The starting design was a nanobody of 117 residues, modelled with its three CDR loops and part of its framework resting against a GCN5-related N-acetyl-transferase from Arthrobacter. Structures were computed rather than measured, as was every verdict on whether a change strengthened, weakened or preserved binding. Residues are numbered sequentially along each chain, not by an antibody scheme.

Target sequence: MHVIHNNFGASQFDAYIDGAVAGSLHYQMQGDQLWLLHTAVDETQRGQGLGTGLIRKALADAHRRRLEVLPFCHEVRKHIFAHPVYFNLVPAADRESFRKPVEGQLPVWPSDQRELAEAGPR

Starting nanobody sequence: QVQLQESGGGLVQAGGSLRLSCKASGITFSSYYMTWYRQAPGKERELVALISPEGYTYTVDSVKGRFTISRDNVQNTVYLEMNNLKPEDTAVYYCNARDFSTKRNYWGQGTQVTVSS

Predicted complex (target, then binder):
């Protein structure tokens, strides 16, 4: 069970484990639009639902505040595709551009550190 | 040393076209959000268009359908293709590069676009 707070000063939602930030969802406000840009979860805390929790909190917050959502973040798009009712938060004019499959020709999100394992031994 | 260098600005008549370029060096370009901003005299700097590392784009309503942002990760360059230019598009255009995972944020020095009627 994670505590998630909107850190307005840093424009991100923060997920806490044991009083320390263990994951964040970075955003930007543009008028009445919440641009969901990047989800980062501490590698040592993977598998605890932090990413999903951050995304659900951000979408619930946008719904409550009547904000439109632009899901630039790969993980947010995956969540919205799995739960299409959230597409109602995406402005109609932008829905088609964000509908494209995340597994297509698009690059992997640069913060994924798993690919660094091939940097060789110590 | 990190550098963002805009080019392609100039004087153009209304209805004309320009293509701005912003070449980046000293960063891992493919991991950056690239954004074009503009600032007209006496006004605040405003966002014009954004492209994510994955290639998703957004343009503000005032230029939607006229401006297109794109990127070339081999040439480390972001572009702004501006069509059907209007006098109200006159501004200094700035390139911005931002990487949220490393919290780095860089700005170019700007390129002037002047649209005459």
């Amino acid at each position: 069970m994670h505590v998630i707070h909107n850190n307005f000063g840093a424009s991100q939602f923060d997920a806490y484990i044991d009083g320390a930030v263990a994951g964040s969802l970075h955003y930007q406000m543009q008028g009445d639009q919440l641009w969901l840009l990047h989800t980062a979860v501490d590698e040592t805390q993977r598998g605890q639902g932090l990413g999903t929790g951050l995304i659900r909190k951000a979408l619930a917050d946008a719904h409550r505040r009547r904000l439109e959502v632009l899901p630039f973040c790969h993980e947010v798009r995956k969540h919205i595709f799995a739960h299409p009712v959230y597409f109602n938060l995406v402005p109609a004019a932008d829905r088609e551009s964000f509908r494209k499959p995340v597994e297509g020709q698009l690059p992997v999100w640069p913060s994924d550190q798993r690919e660094l394992a091939e940097a060789g031994p110590r | 040393q990190v550098q963002l260098q805009e080019s392609g600005g100039g004087l153009v008549q209304a209805g004309g076209s320009l293509r701005l370029s912003c070449k980046a060096s000293g960063i891992t370009f493919s991991s950056y959000y690239m954004t074009w901003y503009r600032q007209a005299p006496g006004k605040e700097r405003e966002l014009v268009a954004l492209i994510s590392p994955e290639g998703y784009t957004y343009t503000v309503d005032s230029v939607k359908g006229r401006f297109t942002i794109s990127r070339d990760n081999v040439q480390n360059t972001v572009y702004l293709e501006m069509n059907n230019l209007k006098p109200e598009d006159t501004a200094v255009y700035y390139c911005n590069a931002r990487d949220f995972s490393t919290k780095r944020n860089y700005w170019g020095q700007g390129t002037q676009v002047t649209v005459s009627s």

The site comprised a stretch of the target's strands, the loop bearing Phe72, and neighbouring helices. Binder Tyr33, in CDR1, lay against target Leu37 and Phe72, while Phe100, in CDR3, met target His26, Leu37 and His38. CDR2 supplied Leu50, Tyr56 and Tyr58 around target Phe72, and Glu54, which formed a salt bridge with target Arg77. In the framework, Leu47 rested on target Trp35 and Lys64 paired with target Asp94. Each round changed the binder, starting from the best design so far, here called the reference.

Once Ser31Phe/Tyr56Val/Tyr58Val was introduced in the first round, the nanobody was predicted to be neither a tighter nor a weaker binder, and the reference stood. The pose shifted, and Phe31 reached target Arg114, where serine had made no steady contact. Val56 kept target Phe72 and Phe98 but lost Arg77 and Ser97. Val58 kept target Trp35 and Phe72 but lost Leu70, Asp94 and a hydrogen bond to Gln33. Gains and losses may have cancelled.

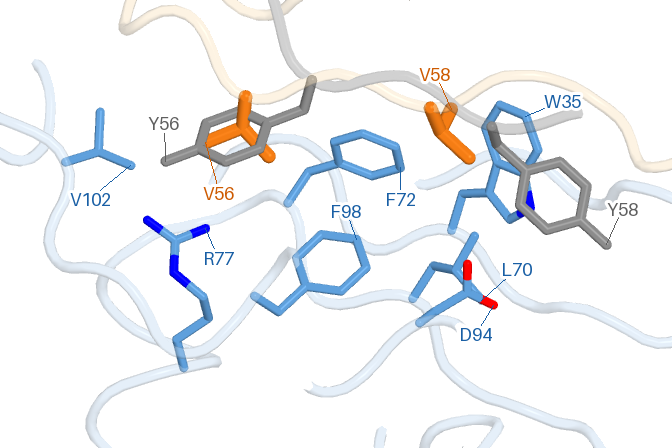
Tyr56Val/Tyr58Val near target Trp35, Phe72, Arg77 and Phe98, with old side chains in gray, new ones in orange and target residues in blue. Here and below, any dashes link polar atoms that lie close in one sampled model; the text follows the consensus of the predictions, so the two can differ.

Predicted binding after Leu50Arg was worse than that of the reference. The leucine had sat against target Trp35 and Phe72, and the variant could not be placed reliably. A long, charged side chain was probably ill suited to this nonpolar spot, where it would have to shed water.

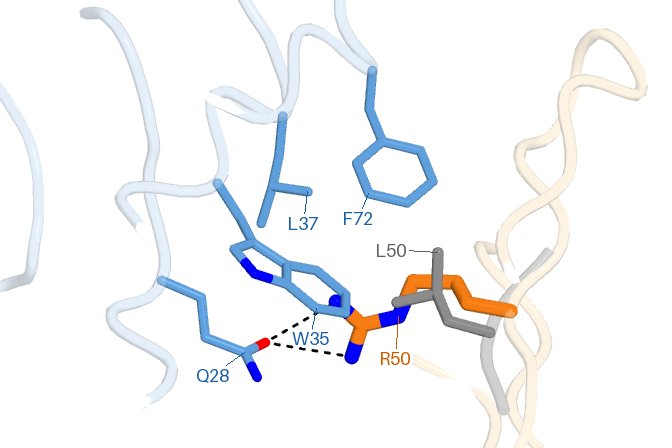
Leu50Arg beside target Trp35, Leu37 and Phe72.

Relative to the reference, Glu54Leu was expected to bind worse. The glutamate had paired with target Arg77 and touched Trp109, whereas the leucine variant had no well-defined position on the target. Leucine cannot offset the arginine's charge, so loss of the salt bridge was the likeliest cause.

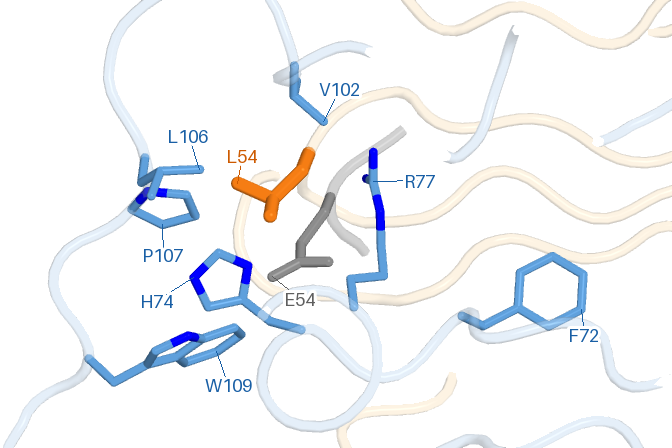
Glu54Leu near target His74, Arg77 and Trp109.

The Tyr33Trp variant was set against the reference, and its computed binding was inferior. Tyrosine had fitted against target Leu37 and Phe72 and hydrogen-bonded to the Leu37 backbone. With tryptophan the binding mode became uncertain, perhaps because the double ring was too bulky for the space.

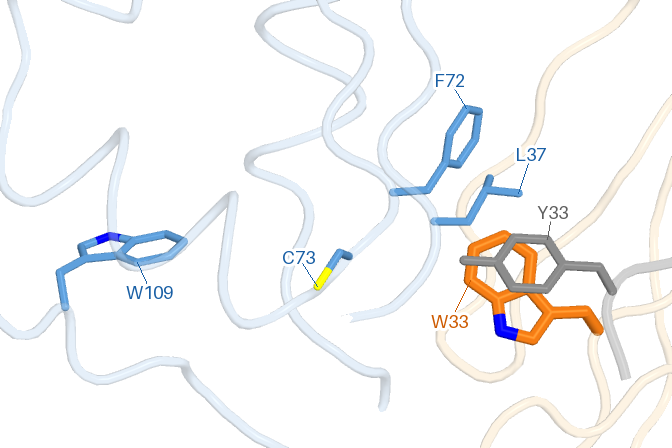
Tyr33Trp next to target Leu37, Phe72 and Cys73.

With Ser52Pro/Pro53Ile/Tyr56Ile in place, the nanobody became a weaker binder in the prediction. Ser52 had only grazed target Phe72, Pro53 had rested on Trp109, and Tyr56 had met Phe72, Ser97 and Phe98 while hydrogen-bonding to Arg77. No dependable complex emerged. Moving a proline could have reshaped CDR2, but that effect could not be separated from the loss of the tyrosine.

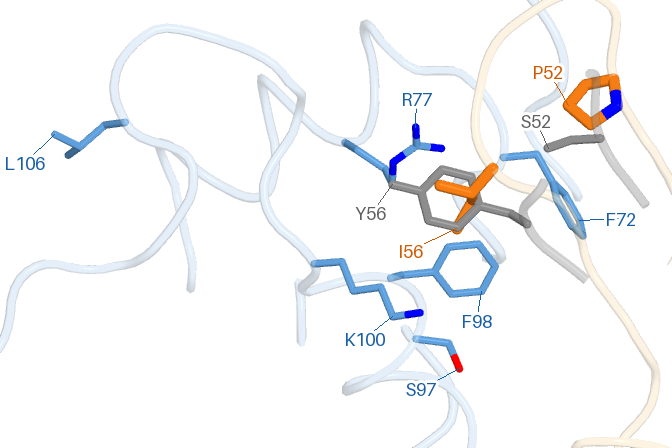
Ser52Pro and Tyr56Ile near target Phe72, Arg77 and Phe98.

Modelled binding after Tyr33Phe was better than that of the reference, and the change was carried forward. The ring still lay on target Leu37 and Phe72, while the hydrogen bond to the Leu37 backbone disappeared with the hydroxyl. That bond may not have repaid the cost of burying a polar group. Taken with the tryptophan result, this suggested a space suited to a single, plain ring.

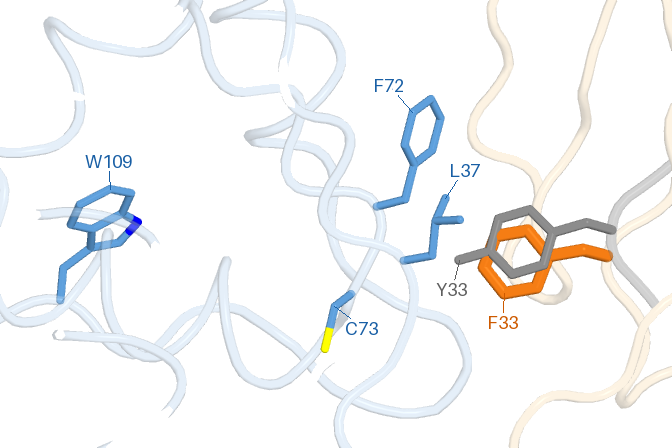
Tyr33Phe against target Leu37 and Phe72.

Compared with this new reference, Arg104Ala was predicted to bind about the same and was not adopted. Neither arginine nor alanine at this CDR3 position made steady contact with the target, which presumably explained why a long, charged side chain could be removed to so little effect.

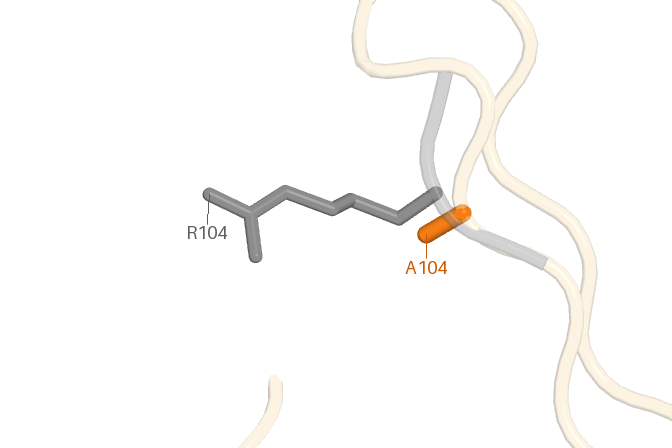
Arg104Ala, with no target residue close enough to be drawn.

When Thr57Val/Phe100His/Ser101His was set against the reference, its computed binding was far inferior. Thr57 and Ser101 had merely brushed target Phe72 and His38, respectively, whereas Phe100 had been seated on His26, Leu37 and His38. The variant found no convincing placement. Exchanging phenylalanine for a smaller, more polar ring was a plausible cause, although the round did not isolate it.

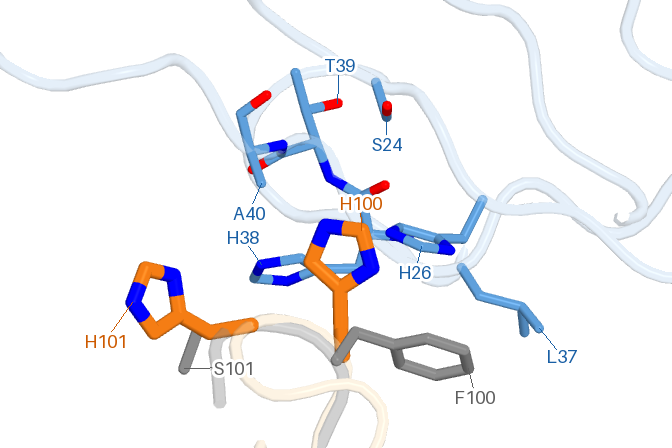
Phe100His/Ser101His laid onto the earlier design's pose, near target His26, Leu37 and His38.

Once Tyr56Ser was introduced, the nanobody was predicted to become a much weaker binder. In the reference, the tyrosine contacted target Phe72, Arg77, Ser97, Phe98 and Val102, with hydrogen bonds to Arg77 and the backbone of target Lys100. The serine variant could not be positioned with confidence. Serine retained a hydroxyl but probably lacked the reach and nonpolar surface to cover the two target phenylalanines.

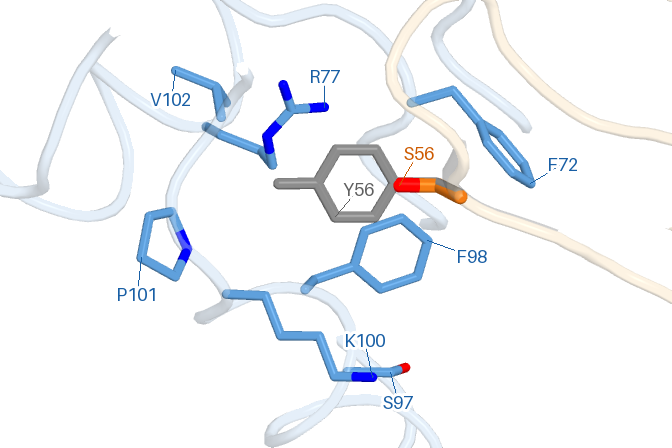
Tyr56Ser laid onto the earlier design's pose, among target Phe72, Arg77, Phe98 and Lys100.

Expected binding after Phe100Leu was far worse than that of the reference. The ring's contacts with target His26, Leu37 and His38 gave way to an unresolved binding mode. Since leucine is also hydrophobic, the result suggested that this patch needed a broad, flat face, which can stack against histidines as a branched chain cannot.

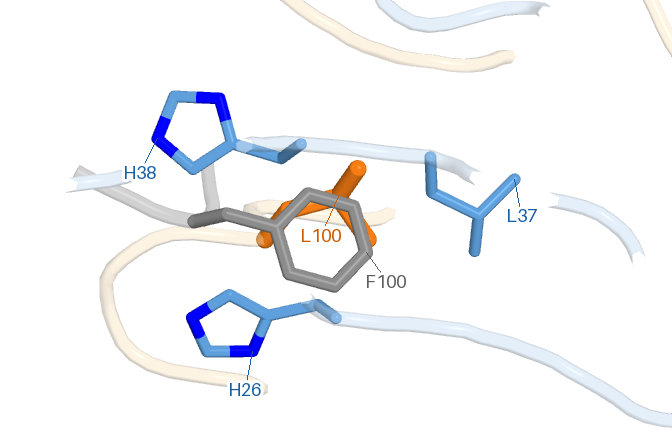
Phe100Leu beside target His26, Leu37 and His38.

Relative to the reference, Tyr56Leu/Ser101Ala/Arg104Ala was predicted to bind better, and all three changes were carried forward. Leu56 stayed against target Phe72, Arg77 and Phe98, giving up the tyrosine's hydrogen bonds and its contacts with Ser97 and Val102. Ala101, like the serine, only skimmed target His38, and Ala104 remained out of contact. Arg104Ala had been neutral alone, so a better nonpolar fit at position 56 was a reasonable explanation, though not an isolated one.

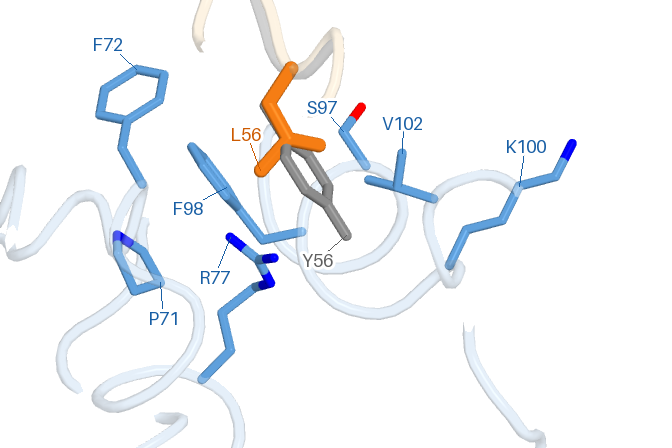
Tyr56Leu among target Phe72, Arg77 and Phe98.

The Phe33Tyr/Ser52Asp/Phe100Met variant was compared with the updated reference, and its modelled binding was far inferior. No reliable arrangement replaced the contacts of Phe33 with target Leu37 and Phe72, or of Phe100 with His26, Leu37 and His38. The variant undid an earlier gain, put a charge where Ser52 had lightly touched target Phe72, and removed the CDR3 ring. Any of these could have contributed.

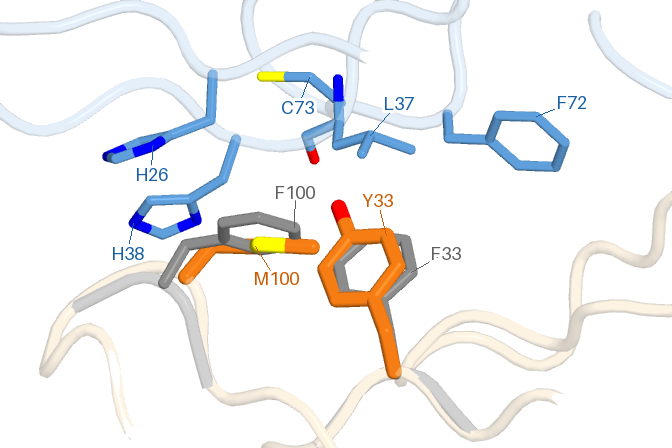
Phe33Tyr and Phe100Met laid onto the earlier design's pose, near target His26, Leu37, His38 and Phe72.

With Leu56Ser introduced, the nanobody became a much weaker binder by computation. The pose moved, and the serine hydrogen-bonded to target Arg77 and still touched Phe98, but the leucine's contact with Phe72 was gone. Serine had now fared poorly in two backgrounds, implying that a hydrogen bond here could not substitute for nonpolar bulk.

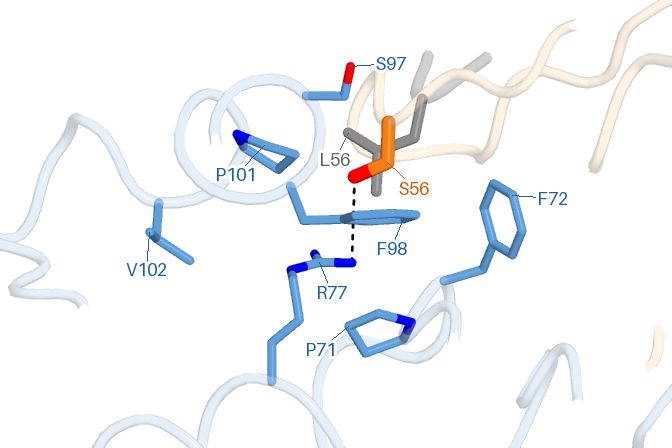
Leu56Ser near target Phe72, Arg77 and Phe98.

Predicted binding after Phe100Arg was far worse than that of the reference. Where phenylalanine had lain on target His26, Leu37 and His38, arginine yielded no trustworthy model of the complex. Its tip is flat, but its charge and flexibility probably made it a poor replacement for a neutral ring on this partly nonpolar patch.

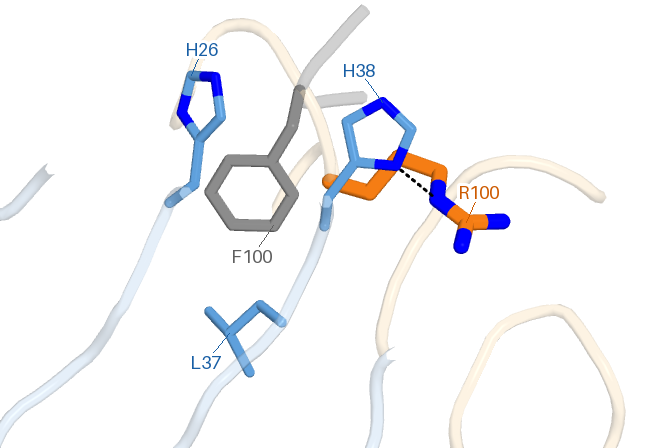
Phe100Arg next to target His26, Leu37 and His38.

Relative to the reference, Leu56Gly was expected to bind much worse. It removed the side chain that had met target Phe72, Arg77 and Phe98, and the nanobody's placement became doubtful. As with serine, the likely cause was an unfilled hydrophobic space, perhaps compounded by a looser loop.

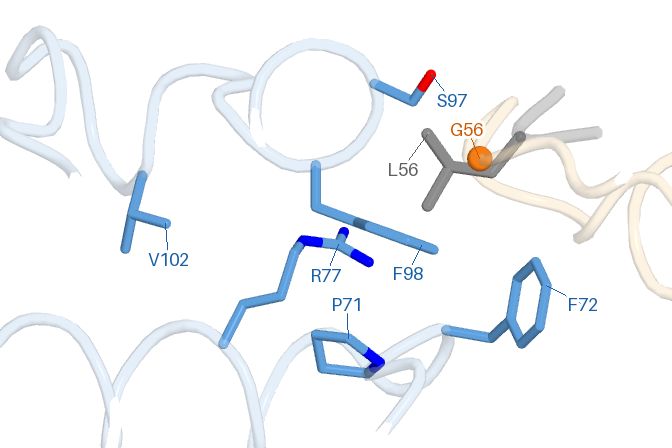
Leu56Gly near target Phe72, Arg77 and Phe98.

The Phe100Tyr variant was set against the reference, and its computed binding was essentially indistinguishable, so phenylalanine was retained. Tyrosine made the same contacts with target His26, Leu37 and His38. The six-membered aromatic ring thus appeared to be what mattered, and a hydroxyl made little difference here, unlike at binder position 33.

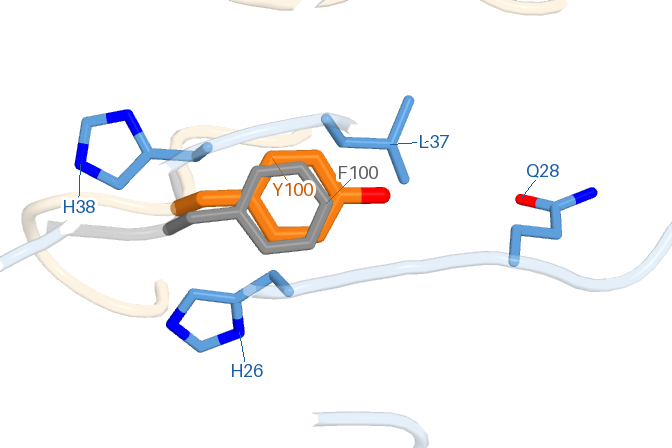
Phe100Tyr against target His26, Leu37 and His38.

Once Tyr58Gly was introduced, the nanobody was predicted to be a much tighter binder, and this variant became the reference. The tyrosine had lain on target Trp35, Leu70 and Phe72, whereas glycine scarcely reached Trp35 and Phe72. New contacts appeared elsewhere, however: binder Leu47 met target Gln28, binder Leu50 met target Leu37, and binder Leu56 met target Pro101. The ring may have propped the surfaces apart, or glycine may have let the backbone settle more favorably.

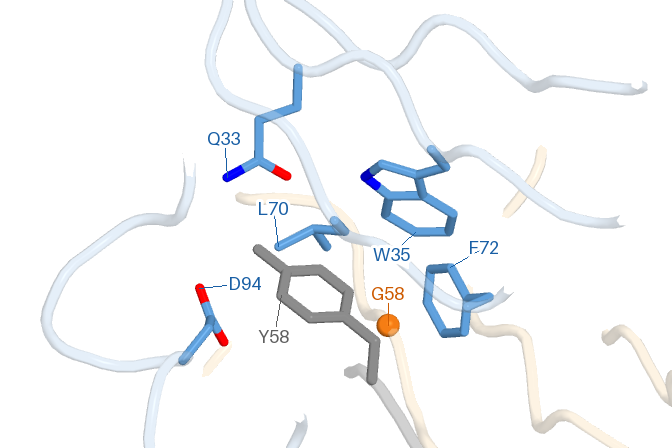
Tyr58Gly beside target Trp35, Leu70 and Phe72.

Modelled binding after Phe33Arg/Glu54Asp/Leu56Val was far worse than that of the reference, and no secure placement was obtained. Arginine replaced the ring on target Leu37 and Phe72, aspartate shortened the acid paired with Arg77, and valine reduced the side chain touching Phe72, Arg77, Phe98 and Pro101. Valine had been tolerated in the first round's combination, which made the other two changes likelier suspects, but none was tested alone.

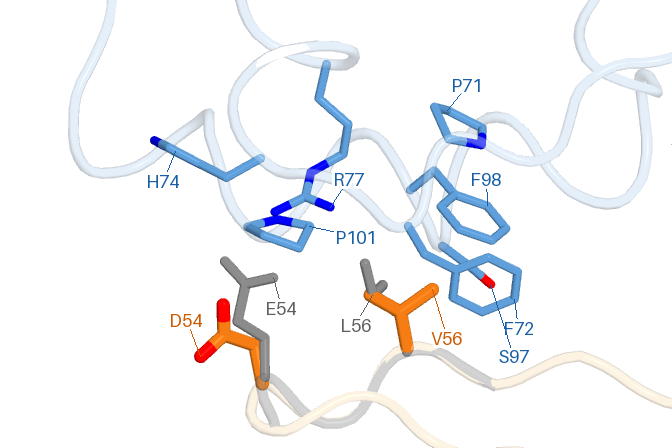
Glu54Asp/Leu56Val laid onto the earlier design's pose, near target Phe72, Arg77, Phe98 and Pro101.

The best design overall was therefore Tyr33Phe/Tyr56Leu/Tyr58Gly/Ser101Ala/Arg104Ala, which had a confidently modelled interface and was predicted to bind far better than the starting nanobody.

Final nanobody sequence: QVQLQESGGGLVQAGGSLRLSCKASGITFSSYFMTWYRQAPGKERELVALISPEGLTGTVDSVKGRFTISRDNVQNTVYLEMNNLKPEDTAVYYCNARDFATKANYWGQGTQVTVSS

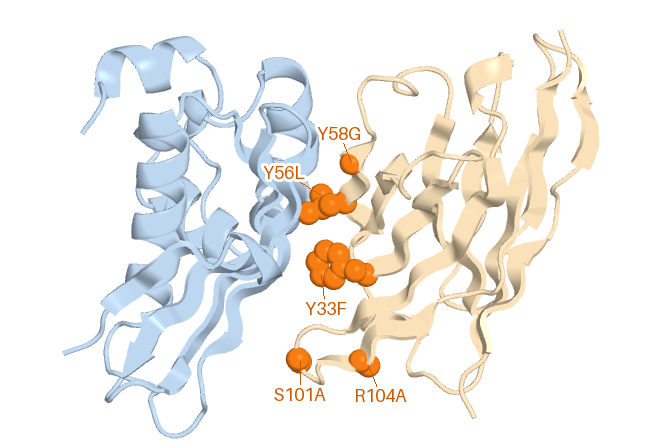
The whole final complex, with the target in pale blue, the binder in pale orange and side chains that differ from the start as orange spheres.

The predictions favored a binder that surrounded target Phe72 with well-fitted nonpolar side chains: phenylalanine at position 33, also against target Leu37; leucine at 50, also against Trp35 and Leu37; and leucine at 56, extending to Arg77, Phe98 and Pro101. They further favored glutamate at 54 to pair with target Arg77, phenylalanine or tyrosine at 100 to cover target His26, Leu37 and His38, and glycine rather than a bulky ring at 58. The framework completed the modelled interface, with binder Tyr37 hydrogen-bonded to target Gln28, Leu47 on target Gln28, Gln30 and Trp35, and Val60 on target Gln30, although these positions were never varied.

The computed outcomes argued against tryptophan at 33, arginine at 50, loss of the acid at 54, serine or glycine at 56, and leucine or arginine at 100. Apart from the salt bridge to Arg77, this target appeared to reward nonpolar side chains of the proper size and shape more than it rewarded hydrogen bonds.